Nanobody variants against Gp90

The nanobody covers a patch of Gp90 where two helix ends, short stretches of strand and several loops come together. The patch offers acidic side chains, backbone groups available for hydrogen bonding, and some nonpolar surface. The structures and changes in binding described here all come from computation, not from experiment.

Target sequence: MRKIERQMNTAISNGVDFKSSNTEVISYTNSSDVFLHGNLIARIGETWIELFDGGWQTNTTKSRLNAILAEHGCGNECVFQKNFQWFVNINNGKNEMSTVPFFSGMRLN

Starting nanobody: QVQLVETGGGLVQPGGSLRLSCTASGFNFSNHTMNWVRQAPGKGLEWLSLITGAEGDTSYADSVKGRFTISRDNAKNTLYLQMNSLQPDDTAVYFCARSSVKILPGSVGGLKHWGQGTQVTVSS

This is the structural model for those sequences.
Amino acid sequence: MRKIERQMNTAISNGVDFKSSNTEVISYTNSSDVFLHGNLIARIGETWIELFDGGWQTNTTKSRLNAILAEHGCGNECVFQKNFQWFVNINNGKNEMSTVPFFSGMRLN
Amino acid sequence: QVQLVETGGGLVQPGGSLRLSCTASGFNFSNHTMNWVRQAPGKGLEWLSLITGAEGDTSYADSVKGRFTISRDNAKNTLYLQMNSLQPDDTAVYFCARSSVKILPGSVGGLKHWGQGTQVTVSS
């Protein structure tokens, strides 16, 4: 996990604002929004995560989303690319994995 | 750094009661679902109970329902487990753990931050 991604994840966990380089966390009462280059890429609540590509499916966006999932998501959840298309591995909470196409605004809960 | 510290374990006679505490630091406790889990000697992990931060909703494993009560004090960053009618089968190390964003009654798979545990021994 990159240093900036550890700092981002700490801000999400502490419910505080963070901004460094291209990455920003804005904290609300019961959730956090994460921005990359000023574009929303994630929202994190107590019981859910929403994922966005920020309008661009870059390796940096994927790296930030995977850092968020590694810390705040269920085990082994990730975003990956196959044949120029993004997919998400989803854990149903019982370590039973399924793979679905990525779409912006998808909610994991 | 997320830290969870359990206290209140010890030796208790069958039929007795014990209250465990878990003090949390390094995160906003009130926004996270918290869990109790135990591990009996030579056994796997057994999920016991959870309580949500925002609404205080609770869930219990069938093995402890009616005997154990989970609660929290968000002002003190502390999670509690009141254990009544203890029996020798309740002998275990008891852990508190913070949930991921999924509420997973009956499962330990989504628990990523754990305390070191506190020993509870129920014996004559």
């Amino acid at each position: 996990m990159r240093k900036i991604e550890r700092q981002m994840n700490t801000a999400i966990s502490n419910g505080v604002d963070f901004k460094s380089s291209n990455t920003e966390v804005i904290s609300y009462t019961n959730s956090s929004d994460v921005f990359l280059h000023g574009n929303l890429i994630a929202r994190i609540g107590e019981t859910w995560i929403e994922l966005f590509d920020g309008g661009w499916q870059t390796n940096t966006t994927k790296s930030r989303l995977n850092a968020i999932l590694a810390e705040h998501g269920c085990g082994n959840e990730c975003v990956f690319q196959k044949n120029f298309q993004w997919f998400v591995n989803i854990n149903n909470g019982k370590n039973e994995m399924s793979t679905v196409p990525f779409f912006s605004g998808m909610r994991l809960n | 750094q997320v830290q969870l510290v359990e206290t209140g374990g010890g030796l208790v006679q069958p039929g007795g009661s014990l209250r465990l505490s878990c003090t949390a630091s390094g995160f906003n406790f009130s926004n996270h679902t918290m869990n109790w889990v135990r591990q009996a000697p030579g056994k796997g992990l057994e999920w016991l109970s959870l309580i949500t931060g925002a609404e205080g909703d609770t869930s219990y494993a069938d093995s402890v329902k009616g005997r154990f009560t989970i609660s929290r004090d968000n002002a003190k960053n502390t999670l509690y487990l009141q254990m009544n009618s203890l029996q020798p089968d309740d002998t275990a190390v008891y852990f508190c753990a913070r949930s991921s964003v999924k509420i997973l009654p009956g499962s330990v798979g989504g628990l990523k931050h754990w305390g070191q545990g506190t020993q509870v021994t129920v014996s004559s």

Numbering runs sequentially along each chain, without an antibody scheme. Of the nanobody's three binding loops, CDR1 meets target S13, N14, T29 and E46, CDR2 also meets E46, and CDR3 spans target E46 to I49, the stretch around H72 and the loop around G93. Each design is made from the best design so far, initially the starting nanobody, and compared with it. Edits are always to the binder.

Problem 1. G26 grazes target N14, and I103 rests against target T47. What does G26R/I103N do?

Solution. Predicted binding is essentially unchanged, and neither edit is kept. R26 still only grazes the target, and N103 has no lasting contact, which suggests that the packing at 103 contributes little.

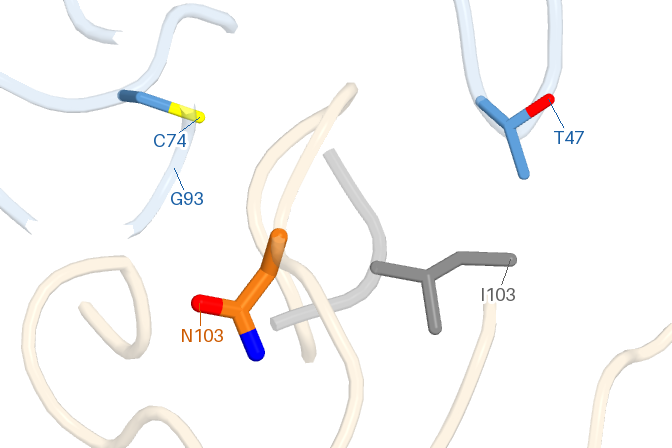
I103N with target T47, C74 and G93, showing the old side chain in gray, the new one in orange and the target in blue. In every panel, a dashed line is a polar contact in that particular model; the description keeps to bonds found in a majority of the models.

Problem 2. The backbone of G53 hydrogen-bonds to target E46, and L104 lies against target G93. How does G53K/L104N fare?

Solution. It ranks far lower, with no reliable bound arrangement. Lysine may distort a turn suited to glycine, or polar asparagine may pack less well than leucine.

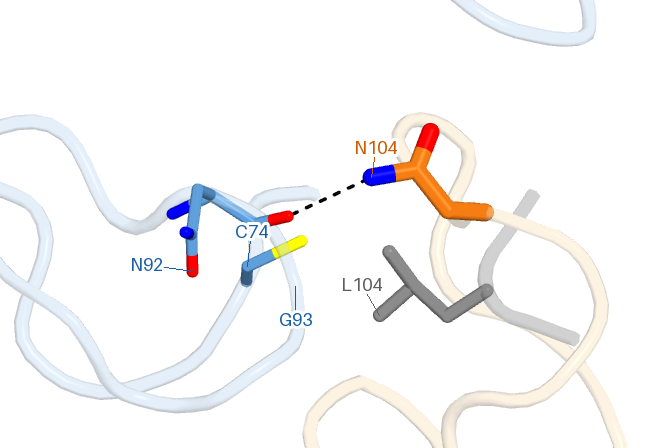
L104N beside target C74, N92 and G93.

Problem 3. The A54 backbone bonds to target E46. V101 nestles against target E46 to I49 and shares a backbone hydrogen bond with target H72. K112 bonds to the target backbone at A70 and G73 and touches C74. What follows from A54Y/V101M/K112Y?

Solution. The result is a large predicted loss, and the nanobody's placement is uncertain. Three contact points change together, so none can be singled out.

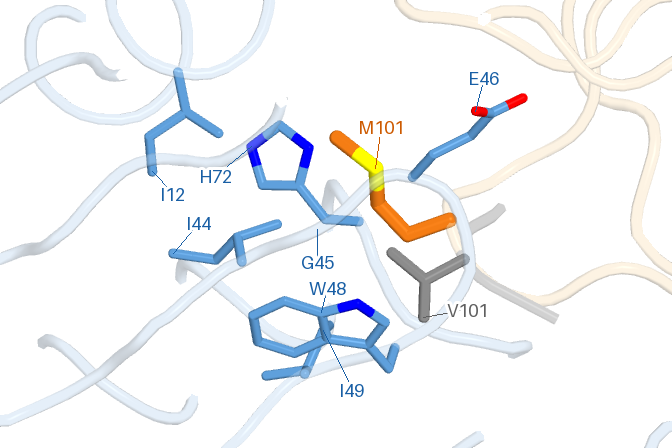
V101M among target E46, W48, I49 and H72.

Problem 4. R98 lightly touches target S13 and E71, while V101 and K112 meet the target around H72. What is the effect of R98Y/V101H/K112Y?

Solution. Predicted binding is greatly reduced, and the new contacts cannot be trusted. Removing two positive charges near an acidic surface may hurt, as may placing polar histidine against target W48 and I49.

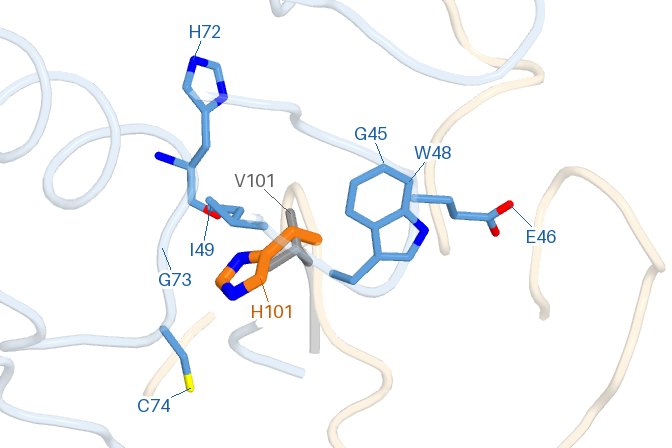
V101H among target W48, I49, H72 and C74.

Problem 5. N31 hydrogen-bonds to the backbone of target T29, and V101 sits against target W48 and I49. Where does N31D/V101M rank?

Solution. It ranks far lower, without a dependable pose. Aspartate lacks asparagine's side-chain hydrogen-bond donor, and flexible methionine may fit less well than valine. Either could explain the result.

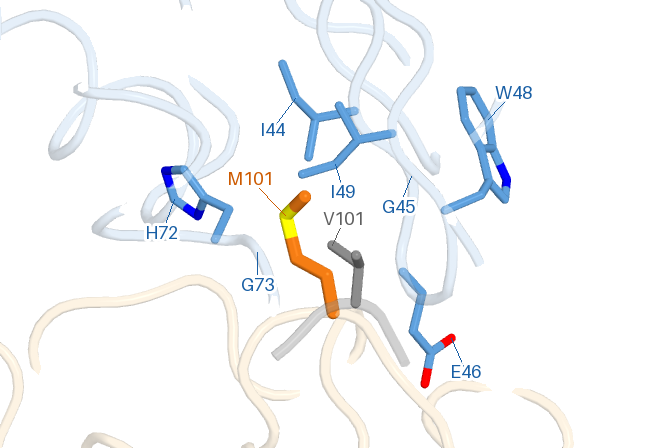
V101M, laid onto the earlier design's pose, near target W48, I49 and H72.

Problem 6. V101 lies between target W48, I49 and H72, while H113 only brushes target E71. What happens with V101L/H113N?

Solution. The pair is predicted to destabilize the complex severely, leaving its geometry unclear. Since H113 touches so little, leucine is the likelier cause, which would mean that hydrophobicity alone is not enough at 101.

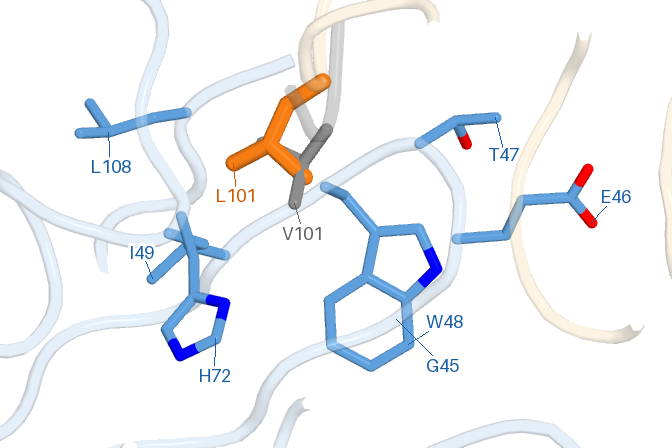
V101L with target W48, I49, H72 and L108.

Problem 7. F27 leans on target S13, N28 bonds to that residue's backbone and touches target N14, and L104 meets target G93. How does F27L/N28F/L104M compare?

Solution. Predicted binding is reduced, though less drastically than in design 6. No clear pose emerges to explain why, but phenylalanine at 28 may suit this polar edge poorly.

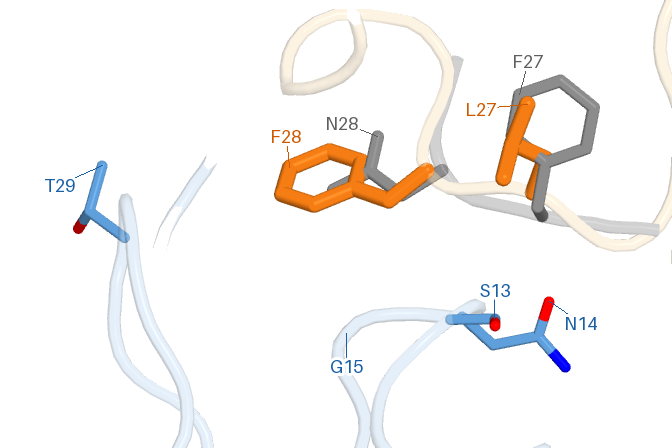
N28F/F27L near target S13, N14 and G15.

Problem 8. N28 contacts target S13 and N14, and S100 skims target E46 and H72 to C74. What does N28T/S100F bring?

Solution. It brings a large predicted loss and no settled placement. A phenyl ring may be too large for the space at 100, although the threonine could also contribute.

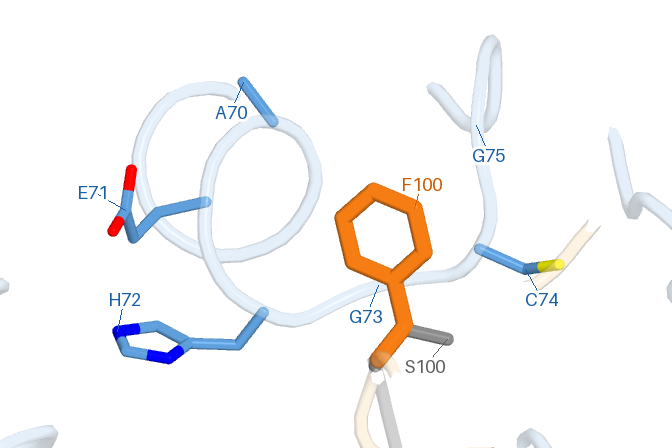
S100F beside target H72, G73 and C74.

Problem 9. T33 hydrogen-bonds to target E46 through both backbone and side chain, and H113 lies at the fringe of target E71. What comes of T33I/H113R?

Solution. The design ranks far lower, and its contacts are uncertain. Isoleucine is branched like threonine but has no hydroxyl, so losing a bond to the glutamate is a plausible cause.

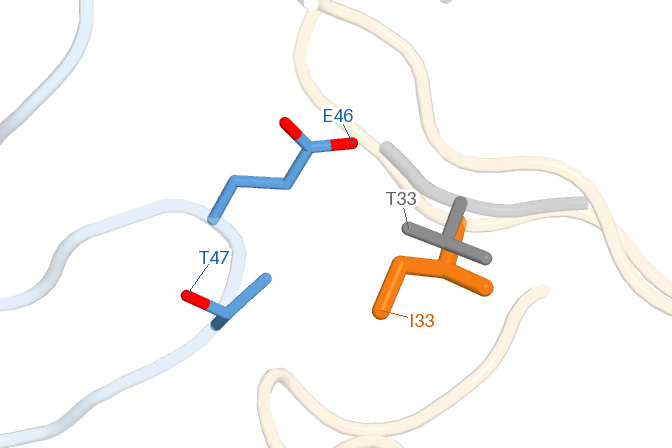
T33I beside target E46 and T47.

Problem 10. K102 forms a salt bridge with target E77, bonds to the backbone of target N91 and touches target C74 and N109. Binder G109 just reaches target N95. How does K102S/G109K do?

Solution. Predicted binding is sharply reduced, with no trustworthy pose. Serine is short and uncharged, and the added lysine probably cannot replace the old contacts from elsewhere in the loop.

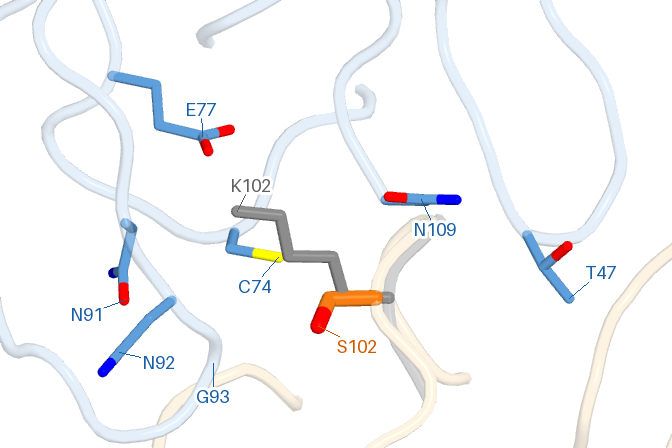
K102S with target C74, E77, N91 and N109.

Problem 11. T33 bonds to target E46, and S100 sits lightly against target H72 to C74. What is predicted for T33R/S100W?

Solution. This is a large predicted loss, with the binding geometry unresolved. Although arginine complements glutamate in charge, both new side chains may crowd their sites. The starting nanobody remains the best design so far.

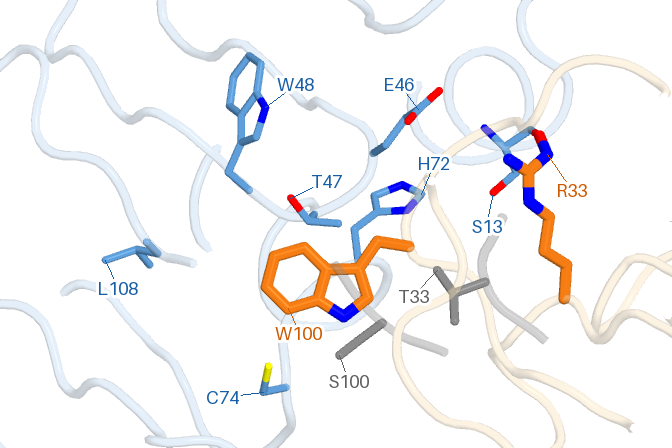
S100W/T33R near target E46, W48, H72 and C74.

Problem 12. S100 makes only glancing contact around target G73 and C74, and L104 rests on target G93. Where does S100A/L104V rank?

Solution. It ranks higher, and both edits are carried forward. A100 packs against target G73 and C74, while V104 keeps target G93 and adds K94. Compact nonpolar side chains may let CDR3 settle closer, though their separate contributions are unknown.

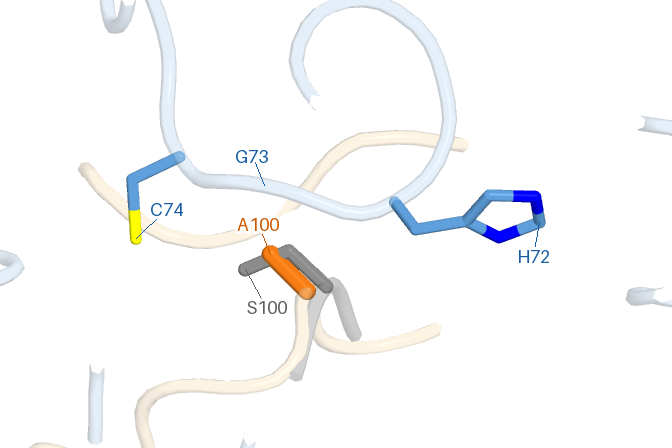
S100A beside target H72, G73 and C74.

Problem 13. V101 still contacts target E46 to I49 and H72, and K102 pairs with target E77. What does V101R/K102G do?

Solution. It is predicted to destabilize the complex greatly. R101 takes over the salt bridge to target E77 and bonds to the target backbone at N91 and N109, while G102 makes a backbone bond with target T47. These bonds may not repay the cost of confining a charge near nonpolar residues and loosening the loop with glycine.

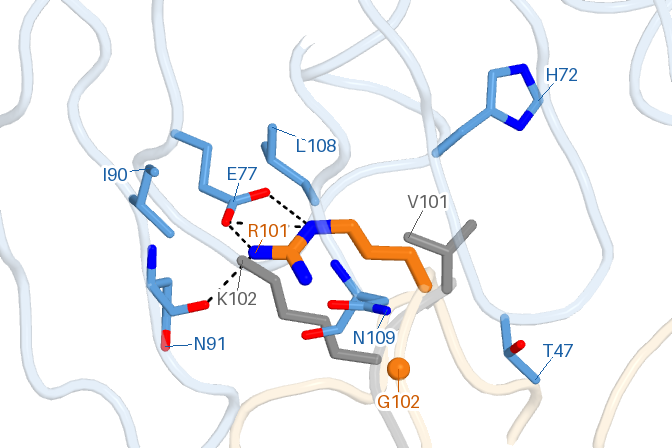
V101R/K102G with target T47, E77, N91 and N109.

Problem 14. Besides its salt bridge, K102 contacts target C74, N91, N92 and N109. Binder G109 grazes target G75, G93 and N95. How does K102I/G109E fare?

Solution. It ranks far lower. I102 moves against target W48, I49 and L108 and makes a backbone bond with target H72, while E109 bonds to the target backbone at K94 and N95. V101 now reaches target I44, and V104 leaves target K94. The loop appears to shift, perhaps because lysine no longer anchors it.

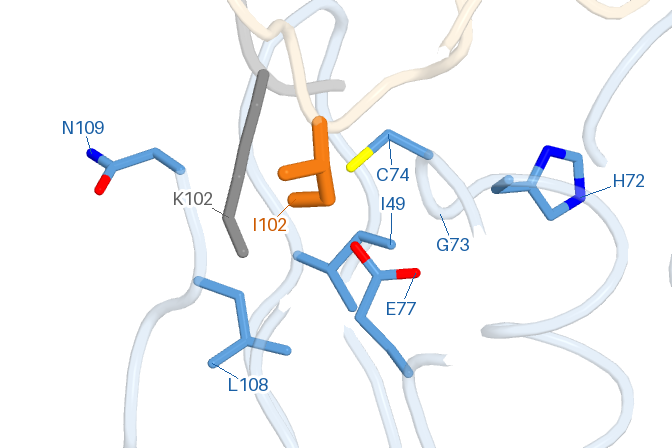
K102I among target I49, H72, E77 and L108.

Problem 15. F27 rests on target S13, H32 brushes target S13 and E46, and G110 scarcely meets target C74 and G93. What follows from F27L/H32Y/G110F?

Solution. Predicted binding is improved, and all three edits are kept. The L27 backbone bonds to target N14, F110 makes a backbone bond with target G93, and Y32 adds faint contacts with target I12 and H72. R98 gains a bond to the backbone of target E71, while I103 leaves target T47. The new bonds suggest better seating of the loops, with no single edit clearly responsible.

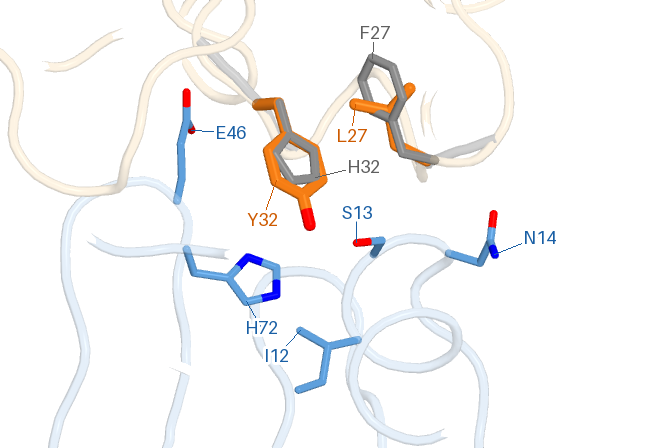
H32Y/F27L near target I12, S13, N14, E46 and H72.

Problem 16. A100 lies against target G73 and C74. V101 touches target T47 to I49 and retains its backbone bond with target H72. What is the effect of A100S/V101Y?

Solution. It yields a predicted gain and becomes the best design so far. S100 touches target C74. Y101 keeps target T47 to I49, extends to G73, C74, L108 and N109, and hydrogen-bonds to target E77. K102 gives up its salt bridge and moves its hydrogen bond from the backbone of target N91 to that of N109. Binder N28 and N31 add contacts with target G15 and N30, respectively. Tyrosine probably suits the site by combining a flat packing surface with a hydroxyl for the glutamate, although it is not tested alone.

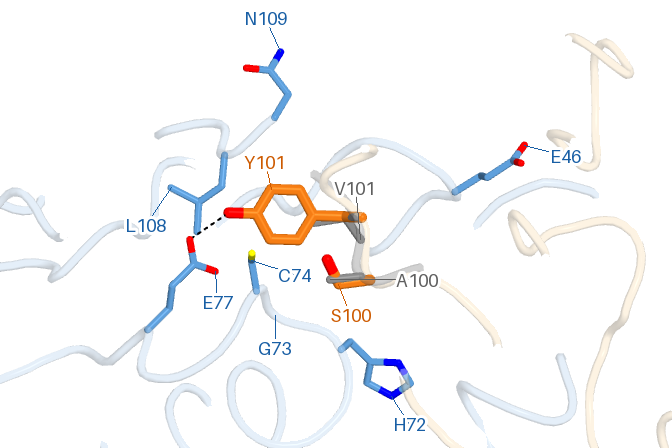
V101Y/A100S with target C74, E77, L108 and N109.

Problem 17. T52 hardly touches target E46, Y101 spans the target from W48 to E77, and V104 meets target G93. How does T52S/Y101R/V104G compare?

Solution. Predicted binding is much reduced, and no reliable pose is found. Losing the aromatic ring, the valine's packing or both may unseat CDR3.

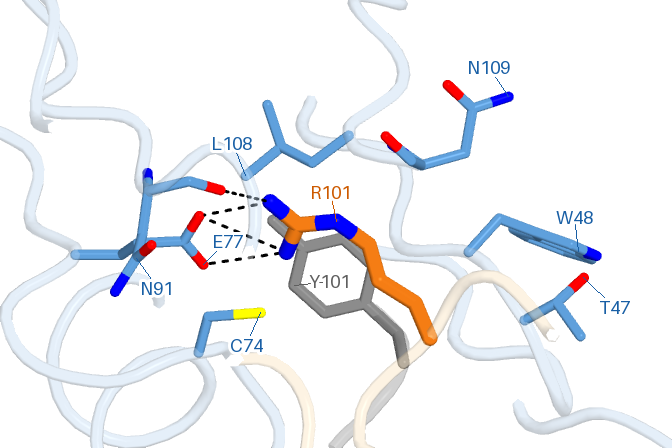
Y101R among target W48, E77, N91 and L108.

Problem 18. T52 skims target E46, and Y101 packs broadly while bonding to target E77. What happens with T52S/Y101R when V104 stays?

Solution. The predicted loss is again large, even without the glycine. R101 forms a salt bridge with target E77 and bonds to the backbone of target L108, but lacks tyrosine's packing on target G73 and N109. A54 loses its bond to target E46, and F110 leaves target K94. Charge pairing seems a poor substitute for the ring, though T52S may also disturb CDR2.

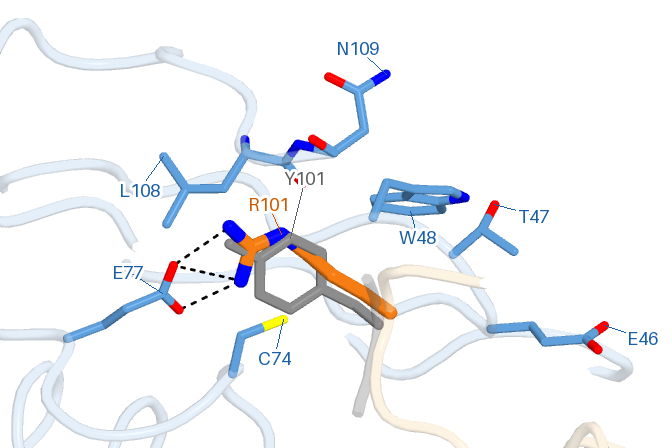
Y101R with target T47, W48, E77 and L108.

Problem 19. V104 touches target G93, and F110 now lies across target C74, G75, N91 and G93 to N95. What does V104T/F110Y bring?

Solution. Predicted binding is about the same, so neither edit is kept. T104 bonds to the backbone of target N92 and touches target G93 and K94. Y110 makes a backbone bond with target G93 in place of the broad packing. The new bonds may roughly offset the lost contact.

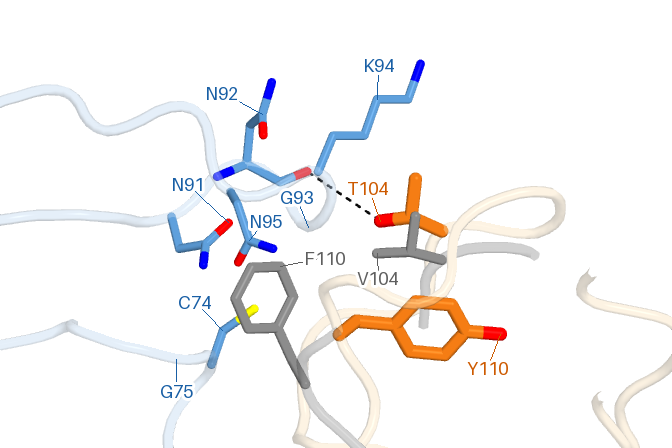
F110Y/V104T near target C74, N92, G93 and K94.

The best design overall is design 16, which ranks far higher than the start and has a confidently predicted interface. It carries F27L/H32Y/V101Y/L104V/G110F, with position 100 back at serine.

Final nanobody: QVQLVETGGGLVQPGGSLRLSCTASGLNFSNYTMNWVRQAPGKGLEWLSLITGAEGDTSYADSVKGRFTISRDNAKNTLYLQMNSLQPDDTAVYFCARSSYKIVPGSVGFLKHWGQGTQVTVSS

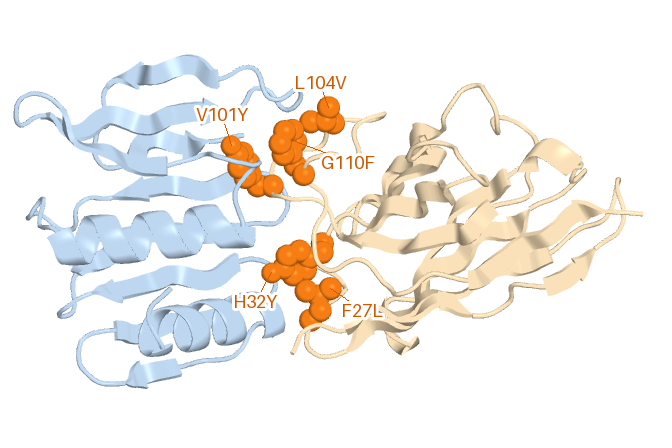
The final complex, with Gp90 in pale blue, the nanobody in pale orange and side chains that differ from the start as orange spheres.

The predictions favor an interface centered on CDR3, although each preference is inferred from edits made in combination. Binder position 101 does best with tyrosine, packing from target W48 and I49 across to L108 and bonding to target E77. Beside it, the favored residues are a small serine or alanine at 100 and lysine at 102. Valine or threonine at 104 and an aromatic ring at 110 suit the target loop around G93.

Around this center, the higher-ranking designs keep binder T33, G53 and A54 at target E46, binder N28 at target S13, and binder R98, K112 and H113 near target E71. Leucine at 27 and tyrosine at 32 fit alongside them. The predictions weigh against bulky residues at 100, against methionine, leucine, histidine or arginine at 101, and against replacing T33 or K102. Despite the target's acidic residues, they favor close fit and preserved hydrogen bonds over simply adding positive charge.